# Fitting a helical minibinder to a DUF503 protein

The site on this DUF503 domain-containing protein from Phycisphaerales poses a problem of mixed chemistry. Its β-strands present mostly small or nonpolar side chains, while the helical region beside them intersperses nonpolar residues with charged ones. A binder must cover this uneven surface while paying for every polar group it removes from water.

Target sequence: MVIGVLQFEILIPGAESLKDKRRVIASLKDRLHREHMVSVAEVASQDNPRLARLGLALVATDGKRAGQVLDQISAKLRNIREGQLGDMSRTIIHGDGGDAPEPNPADLDTGLLEQEMQARALRADHS

Starting minibinder, 63 residues: SSEEREQLKKLVRKAKRIVKNPEHRERLEKIIAAELSEEELQEGMMLMAEIALDLLIKAIRSR

Modelled complex:
């Protein structure tokens, strides 16, 4: 099983307030959750009414399936009417791959998932 | 399939090592202990996605 992660920006040029932005984000989150069984949240830029920086995560059986679902979501984001897609990045986090050779303790450290999430946060800061 | 359920439980056990939120920890323990229905398998996968996203947000805000 793998974790698919997508970070993306939505530009909302018509938004005049944080209330306007929250309405757009809520609509997008509801649609994505309904259509793809994903978790979605605003991850940065909470004080900017015209820019939403969003994160999305899913779990899939393997990297091929995760990639297929992320491709479908990416295509939908390119065609949204609520705003314009800005920068986007994706990552697939591999857990244990079933009956793989016994990994050493460093490969199974308790911070693996958290470390990977921190690396993605550094990339998000560059946009 | 039973393979998917075991793979989810492996992922959940790893996540339980790093998750500190007590509500999340309790939900993860239930997944490990249960015979998962298809609905419960999907709910467990959604929980793992939520936790991964929560960790991402924490990583971003710790900067």
């Amino acid at each position: 099983m793998v974790i698919g992660v997508l970070q993306f920006e939505i530009l909302i040029p018509g938004a005049e307030s944080l209330k306007d932005k929250r309405r757009v984000i809520a609509s997008l989150k509801d649609r994505l959750h309904r259509e793809h069984m994903v978790s979605v949240a605003e991850v940065a830029s909470q004080d900017n009414p015209r820019l939403a920086r969003l994160g999305l995560a899913l779990v899939a059986t393997d990297g091929k399936r995760a990639g297929q679902v992320l491709d479908q979501i990416s295509a939908k984001l390119r065609n949204i009417r609520e705003g314009q897609l800005g920068d986007m990045s994706r990552t697939i986090i591999h857990g244990d791959g079933g009956d793989a050779p016994e990994p050493n303790p460093a490969d199974l450290d308790t911070g693996l998932l958290e470390q990977e999430m921190q690396a993605r946060a550094l990339r998000a800061d560059h946009s | 399939s039973s393979e998917e359920r075991e793979q989810l439980k492996k992922l959940v056990r790893k996540a339980k090592r790093i998750v500190k939120n007590p509500e999340h920890r309790e939900r993860l323990e239930k997944i490990i202990a249960a015979e998962l229905s298809e609905e419960e398998l999907q709910e467990g996968m959604m929980l793992m996605a939520e936790i991964a996203l929560d960790l991402l947000i924490k990583a971003i805000r710790s900067r």

At the outset, binder helix 3 lies across the target's strands and reaches its helical region, while binder helix 1 meets target Met1 and Ile3. Each variant is compared with the reference, the best design up to that point. All structures and outcomes here are computed, and no binding has been measured.

## 1. p.Arg63Gln

Introducing p.Arg63Gln into the binder increases its predicted affinity for the target. The arginine at the binder's C-terminus touches target Leu122 and forms a salt bridge with Asp125, whereas glutamine rests against target Ala121. An exposed ion pair at a mobile chain end may be worth little, although the contacts do not explain the gain. This variant becomes the reference.

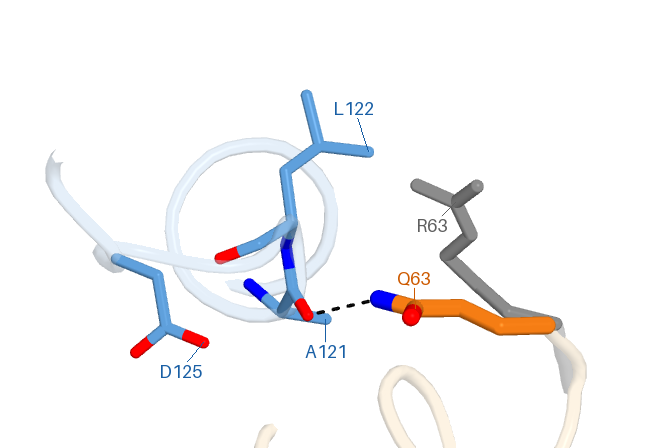
Binder p.Arg63Gln near target Ala121, Leu122 and Asp125, with the old side chain gray, the new one orange and target residues blue. The close-ups each come from a single predicted structure, whose polar contacts are dashed; the text follows the consensus of the predictions, so the two can differ.

## 2. p.Ala52Lys

The binder is altered by p.Ala52Lys, and its modelled grip on the target is thereby greatly loosened. Ala52, in helix 3, sits against target Ile3. Lysine extends to target Val5 and Ile93 as well, but the binder moves and its Leu11 loses Ile3. A long, charged side chain is probably hard to accommodate among these nonpolar residues. Alanine stays.

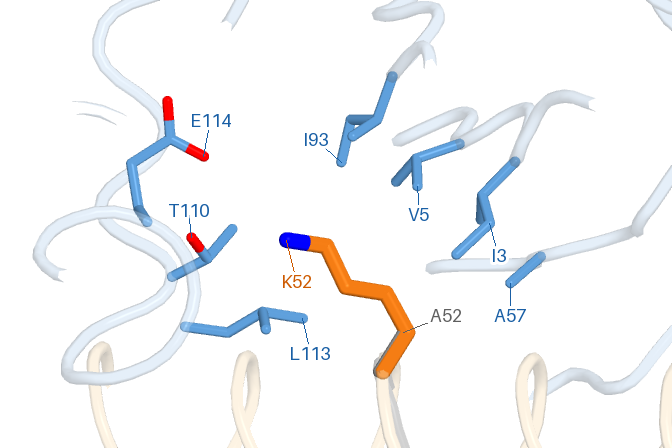
Binder p.Ala52Lys with target Ile3, Val5 and Ile93.

## 3. p.Leu56Met

Given p.Leu56Met, the variant is expected to roughly equal the reference in binding the target. Binder Leu56, in helix 3, lies against target Gln7. Methionine keeps that contact and adds target Val5 and Gly55. This flexible nonpolar residue of similar size appears to be a fair substitute, but its extra reach brings no clear benefit, and leucine is retained.

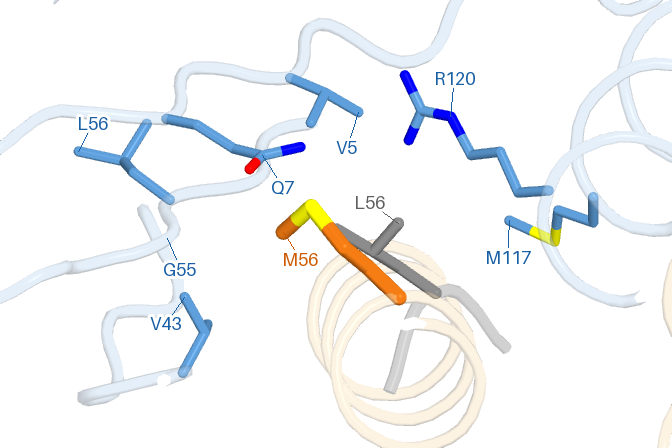
Binder p.Leu56Met with target Val5, Gln7 and Gly55.

## 4. p.Lys10Gly

For the p.Lys10Gly variant, the interface is predicted to bind about as well as before. Lys10, in binder helix 1, touches target Glu102, while glycine has no lasting partner. That contact therefore seems dispensable. The reference is unchanged.

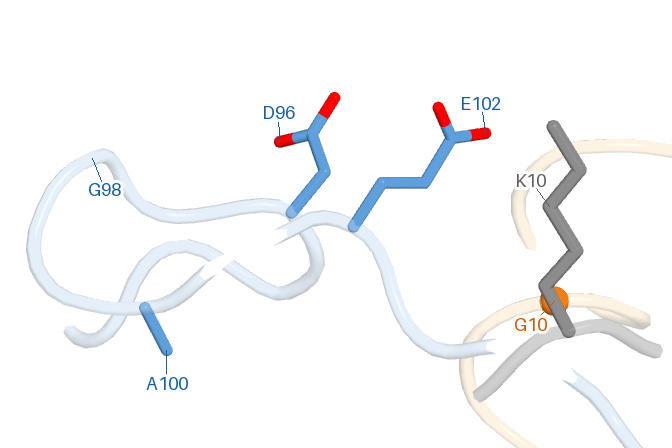
Binder p.Lys10Gly near target Asp96, Ala100 and Glu102.

## 5. p.Leu56Phe and p.Gln63Arg

Carrying p.Leu56Phe and p.Gln63Arg, the binder is impaired in predicted binding relative to the reference. Phenylalanine keeps target Gln7 and adds Val5 and Met117. The restored arginine gives up target Ala121 without recovering its original salt bridge. Since it reverses a favorable change, the loss cannot be assigned to the aromatic ring alone. Neither change is kept.

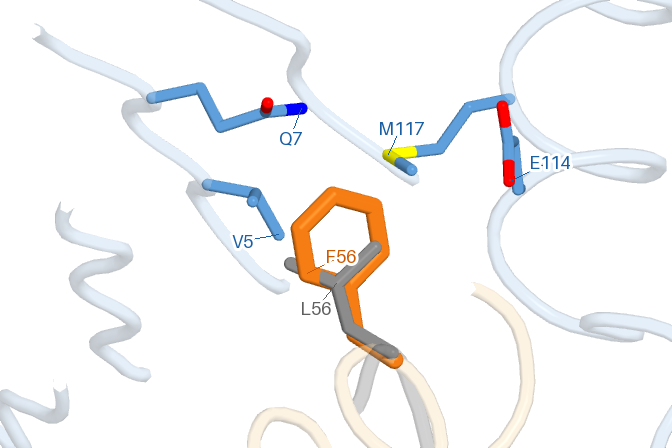
Binder p.Leu56Phe with target Val5, Gln7 and Met117, the old binder superimposed on the new pose.

## 6. p.Leu56Ile

In terms of computed binding, p.Leu56Ile is a step backward from the reference. Isoleucine touches target Val5 but loses Gln7, which both leucine and methionine reach. Branching at the β-carbon puts its bulk closer to the helix backbone, so shape probably matters here as well as hydrophobicity. The change is dropped.

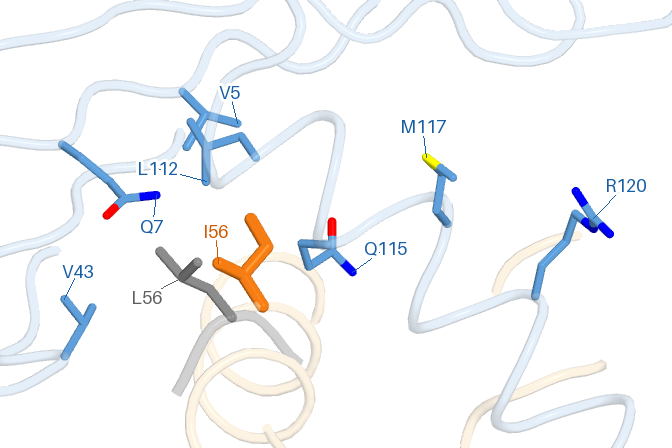
Binder p.Leu56Ile with target Val5, Gln7 and Met117.

## 7. p.Leu56Asn

Introducing p.Leu56Asn sharply decreases the binder's predicted affinity. Leucine lies against target Gln7, but with asparagine the complex cannot be modelled reliably, so no new contacts can be described. An amide is costly to bury without hydrogen-bonding partners, and the series suggests that this position needs a suitably shaped nonpolar group. Leucine remains.

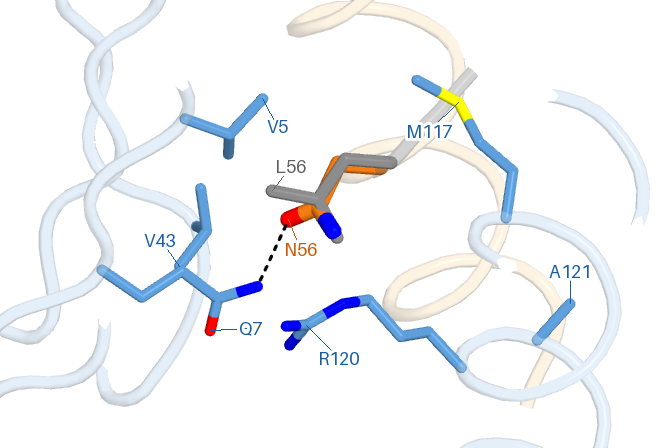
Binder p.Leu56Asn near target Val5, Gln7 and Met117.

## 8. p.Leu53Ile

The binder is altered by p.Leu53Ile, which tightens its predicted grip. Leu53, in helix 3, covers target Ser39, Val40, Ala41 and Gly55. Isoleucine keeps Ser39 and Gly55 and trades the others for target Leu56 and Ala57, while binder Ala52 loses target Ile3. The small side chains of this patch leave a shallow surface that may suit bulk held near the backbone. This variant is the new reference.

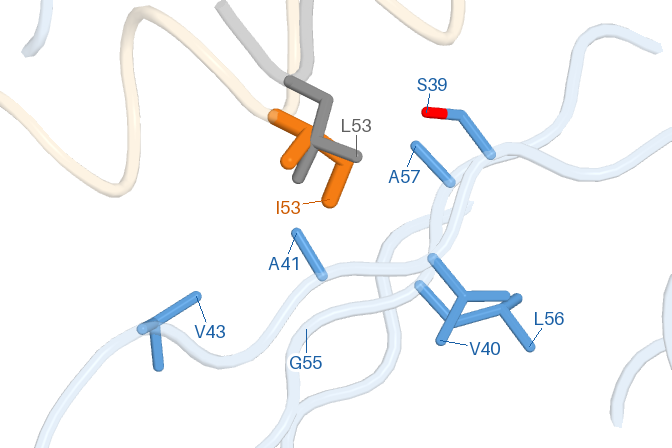
Binder p.Leu53Ile over target Ser39, Val40, Ala41, Gly55, Leu56 and Ala57.

## 9. p.Ile18Lys

Given p.Ile18Lys, the variant is expected to fall short of the reference. Ile18, in binder helix 1, only grazes target Glu114. Lysine forms a salt bridge with target Glu102, but binder Gln7 loses its hydrogen bond to the backbone of target Met1. The new ion pair apparently fails to compensate, and isoleucine stays.

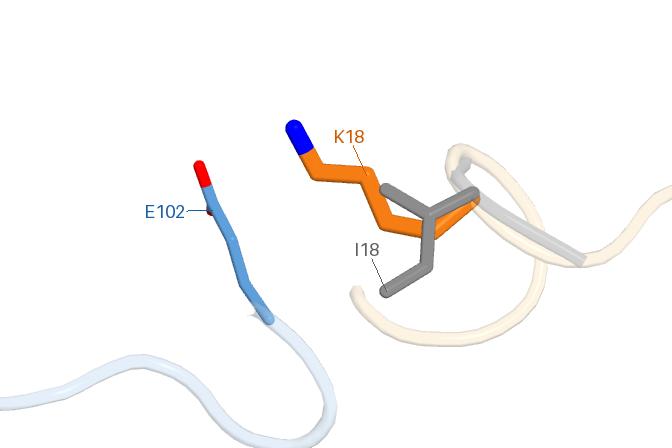
Binder p.Ile18Lys with target Glu102, the old binder superimposed on the new pose.

## 10. p.Lys14Tyr

For the p.Lys14Tyr variant, the interface is predicted to bind much worse. Lys14, in binder helix 1, lies along target Gly95 and hydrogen-bonds to its backbone. Tyrosine makes only glancing contact with that loop residue. A polar anchor seems to be lost without the ring finding a surface to cover. The reference stands.

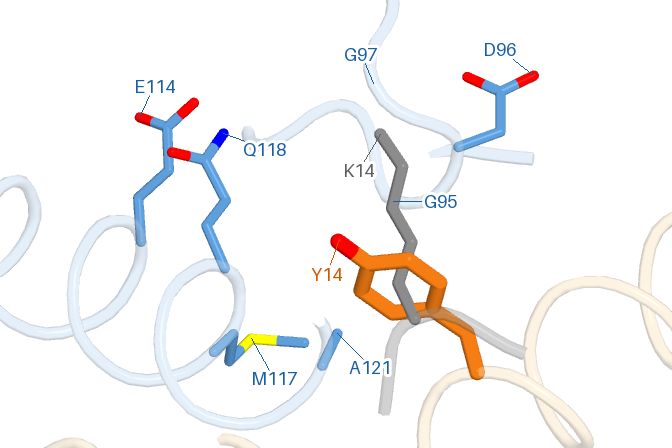
Binder p.Lys14Tyr near target Gly95, Asp96, Gly97 and Met117.

## 11. p.Ile53Arg and p.Ser62Gly

Carrying p.Ile53Arg and p.Ser62Gly, the binder is weaker than the reference in modelled binding. Arginine hydrogen-bonds to target Ser39 and touches Val40 and Ala41, but leaves Gly55, Leu56 and Ala57. Binder Ala49 also loses target Ala57, although binder Ala52 and Arg61 gain contacts. Neither residue at binder position 62 engages the target persistently. Charge on the strand surface may be costly, or glycine may fray the helix end; the pair does not separate these effects. Both are discarded.

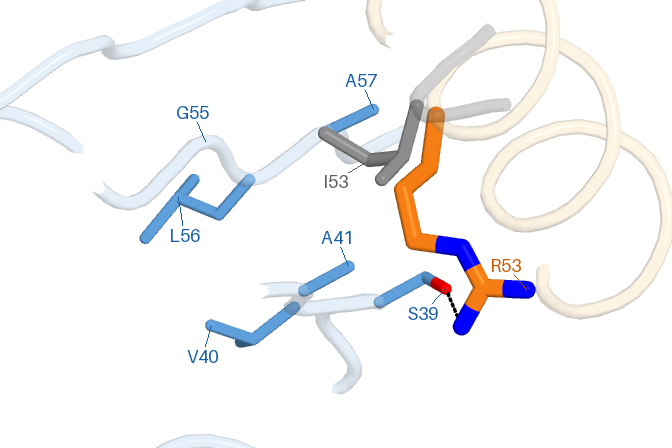
Binder p.Ile53Arg with target Ser39, Val40, Ala41, Gly55, Leu56 and Ala57.

## 12. p.Leu11Phe

In terms of predicted binding, p.Leu11Phe is a setback. Leu11, in binder helix 1, rests on target Ile3. Phenylalanine also reaches target Met1 and Gly95, but binder Lys14 loses its hydrogen bond to the Gly95 backbone. The larger ring may crowd out its neighbor's interaction. Leucine is kept.

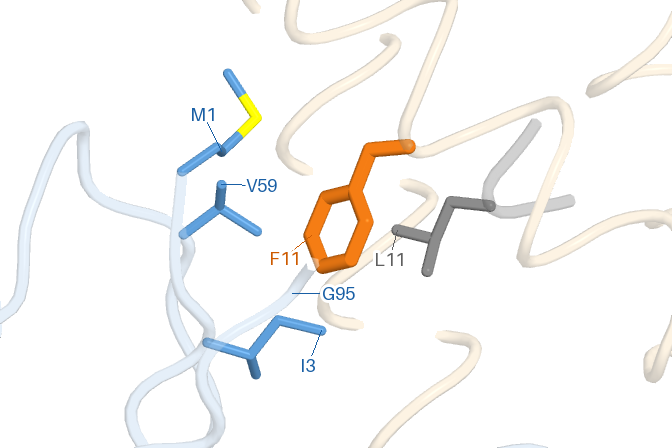
Binder p.Leu11Phe with target Met1, Ile3, Val59 and Gly95.

## 13. p.Ala49Val

Introducing p.Ala49Val greatly decreases the computed affinity. Ala49, in binder helix 3, sits against target Ala57, and with valine no dependable placement of the binder emerges. The likely reason is steric: where a helix approaches a strand closely, even two added methyl groups can hold the surfaces apart. Alanine remains.

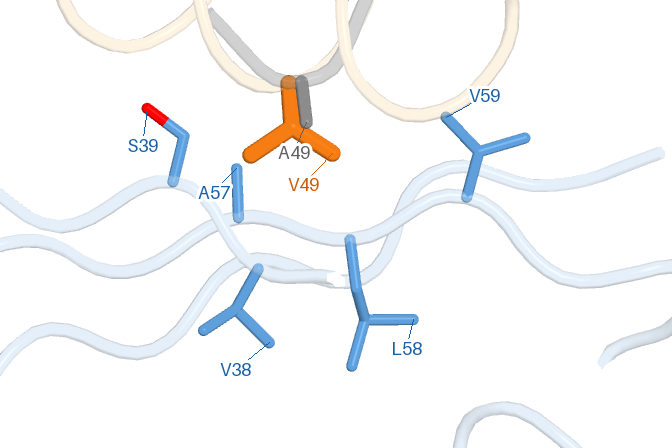
Binder p.Ala49Val near target Ser39, Ala57 and Leu58, the variant superimposed on the earlier design's pose.

## 14. p.Lys14Tyr and p.Lys58Glu

The binder is altered by p.Lys14Tyr and p.Lys58Glu, and its predicted grip is thereby tightened. In helix 3, Lys58 has no stable partner, whereas Glu58 forms a salt bridge with target Arg120. The binding arrangement changes, and Tyr14 now lies against target Asp96, Gly97, Met117 and Ala121, replacing lysine's bond to Gly95. Binder Arg17 pairs with target Asp125, and binder Ile18 gains target Met117 and a backbone hydrogen bond to Arg120.

Tyrosine alone is strongly unfavorable on this same reference, so adding the glutamate is what reverses the outcome. The charge reversal plausibly settles the target's helical region where the ring can reach it. Glu58 is not tested alone, leaving tyrosine's share unknown. Both changes enter the reference.

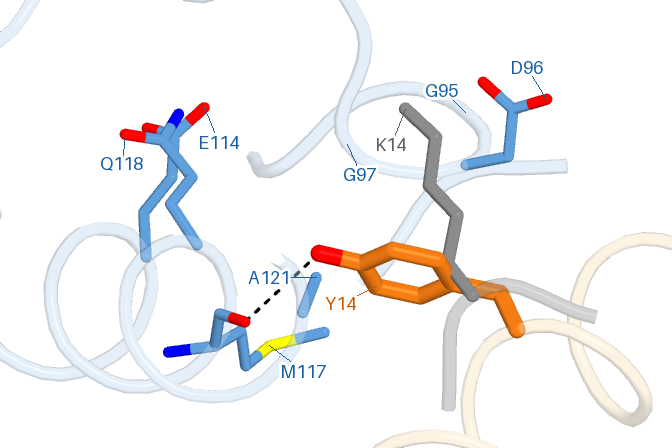
Binder p.Lys14Tyr with target Gly95, Asp96, Gly97, Met117 and Ala121.

## 15. p.Leu55Arg and p.Glu58Asn

Given p.Leu55Arg and p.Glu58Asn, the variant is expected to fall far short of the reference. Both original helix 3 residues engage target Arg120, leucine by nonpolar contact and glutamate by a salt bridge. Arg55 merely brushes target Leu113 and Glu114, and Asn58 finds no regular partner. The binder repositions, its Tyr14 losing target Met117 and Ala121 and its Arg17 losing Asp125. Holding Arg120 may support this whole network, but neither change can be singled out. Neither is kept.

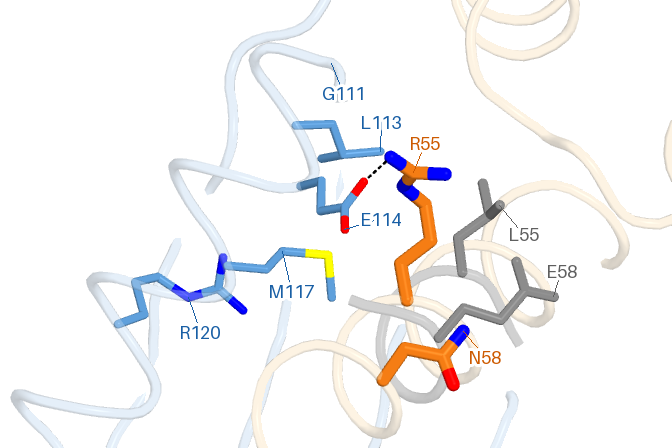
Binder p.Leu55Arg and p.Glu58Asn near target Leu113, Glu114 and Arg120.

## 16. p.Leu41Gln

For the p.Leu41Gln variant, the interface is predicted to bind far worse. Leu41, in binder helix 3, has only slight contact with target Met1, yet glutamine leaves the modelled complex uncertain. So small a contact does not explain the loss; leucine might instead support the binder's own fold. It is retained.

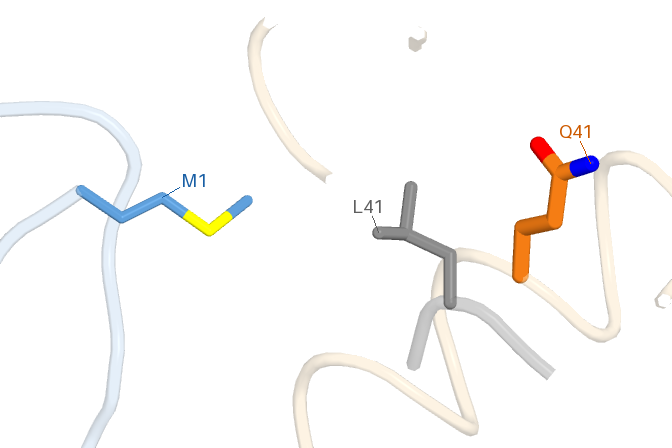
Binder p.Leu41Gln near target Met1, the variant superimposed on the earlier design's pose.

## 17. p.Tyr14Ile and p.Gln63Glu

Carrying p.Tyr14Ile and p.Gln63Glu, the binder is impaired in predicted binding. Isoleucine reaches only target Gly95, in place of the ring's spread across Asp96, Gly97, Met117 and Ala121. Glutamate abandons target Leu112, the current partner of Gln63. Binder Ala59 and Ile60 also lose target Glu116 and Leu112, respectively, despite gains at binder Leu55 and Leu56. Either change could weaken the hold on the helical region, and both are set aside.

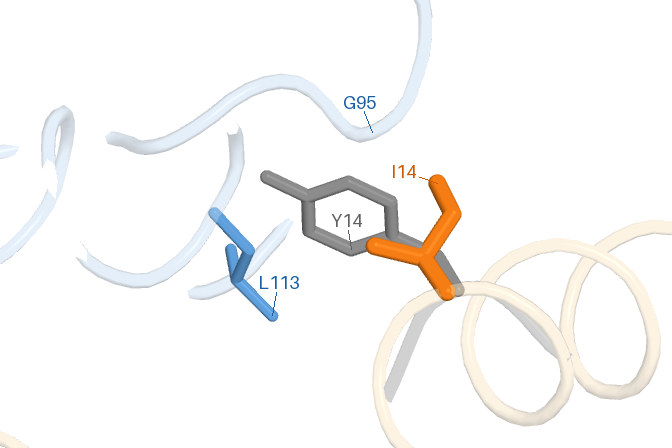
Binder p.Tyr14Ile with target Gly95 and Leu113, the old binder superimposed on the new pose.

## 18. p.Ile18Lys

In terms of predicted binding, p.Ile18Lys is a large step backward from the present reference. Binder Ile18 now nestles against target Met117, Arg120 and Ala121, with a backbone hydrogen bond to Arg120. Lysine sustains none of this. The arrangement changes, binder Tyr14 loses target Met117 and Ala121, and binder Arg17 loses target Asp125. The penalty exceeds that in variant 9, probably because isoleucine has become part of a nonpolar cluster. The change is dropped.

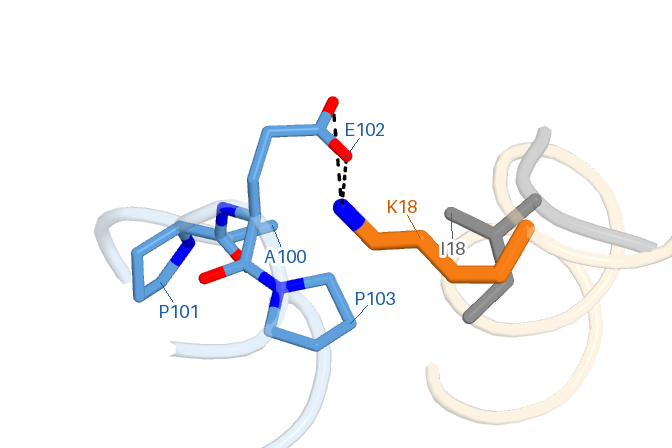
Binder p.Ile18Lys near target Ala100, Pro101, Glu102 and Pro103, the old binder superimposed on the new pose.

## 19. p.Ile57Tyr

Introducing p.Ile57Tyr markedly decreases the predicted affinity. Both side chains at this helix 3 position touch target Val43. With tyrosine, binder Ile53 gains target Ala41 and binder Leu56 gains target Val43, but binder Ile18 loses its backbone hydrogen bond to target Arg120. The ring may disturb the fit elsewhere, though these contacts hardly account for so large a loss. Isoleucine stays.

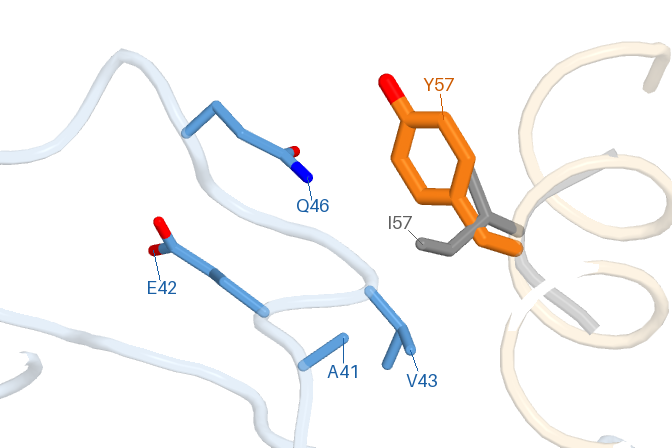
Binder p.Ile57Tyr with target Ala41, Glu42, Val43 and Gln46.

## What the predictions favor

The best design is variant 14, which carries p.Lys14Tyr, p.Leu53Ile, p.Lys58Glu and p.Arg63Gln. It is predicted to bind far better than the starting design, and its interface is modelled with confidence.

Final minibinder: SSEEREQLKKLVRYAKRIVKNPEHRERLEKIIAAELSEEELQEGMMLMAEIAIDLLIEAIRSQ

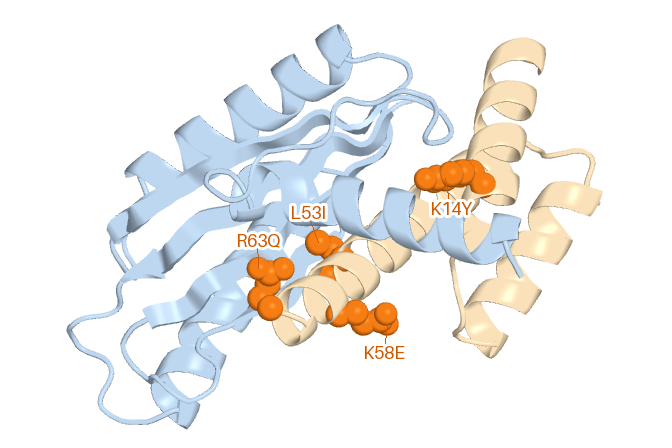
The final complex, with the target pale blue, the binder pale orange and side chains that differ from the start as orange spheres.

Against the target's strands, the predictions favor closely fitted nonpolar side chains. On the binder, these are alanine at positions 49 and 52, isoleucine at 53 and 57, leucine or methionine at 56, and leucine at 11. Binder Leu8, Met45 and Met46 cover the area around target Met1, Met37 and Val59, although they are never varied. Binder Leu41 is worth preserving despite its marginal contact.

Against the target's helical region, they favor a nonpolar cluster bordered by complementary charges. Binder Tyr14 and Ile18 meet target Met117 and Ala121, binder Leu55 and Glu58 flank target Arg120, and binder Arg17 pairs with target Asp125. Tyr14 is favored only in the company of Glu58, and glutamine is preferred to arginine at the binder's C-terminus.

The changes to avoid are added bulk at binder positions 11, 49 and 57, lysine at 18 or 52, and polar or β-branched residues at 56. On this surface, a new contact or salt bridge is a poor guide to predicted affinity unless the surrounding fit survives.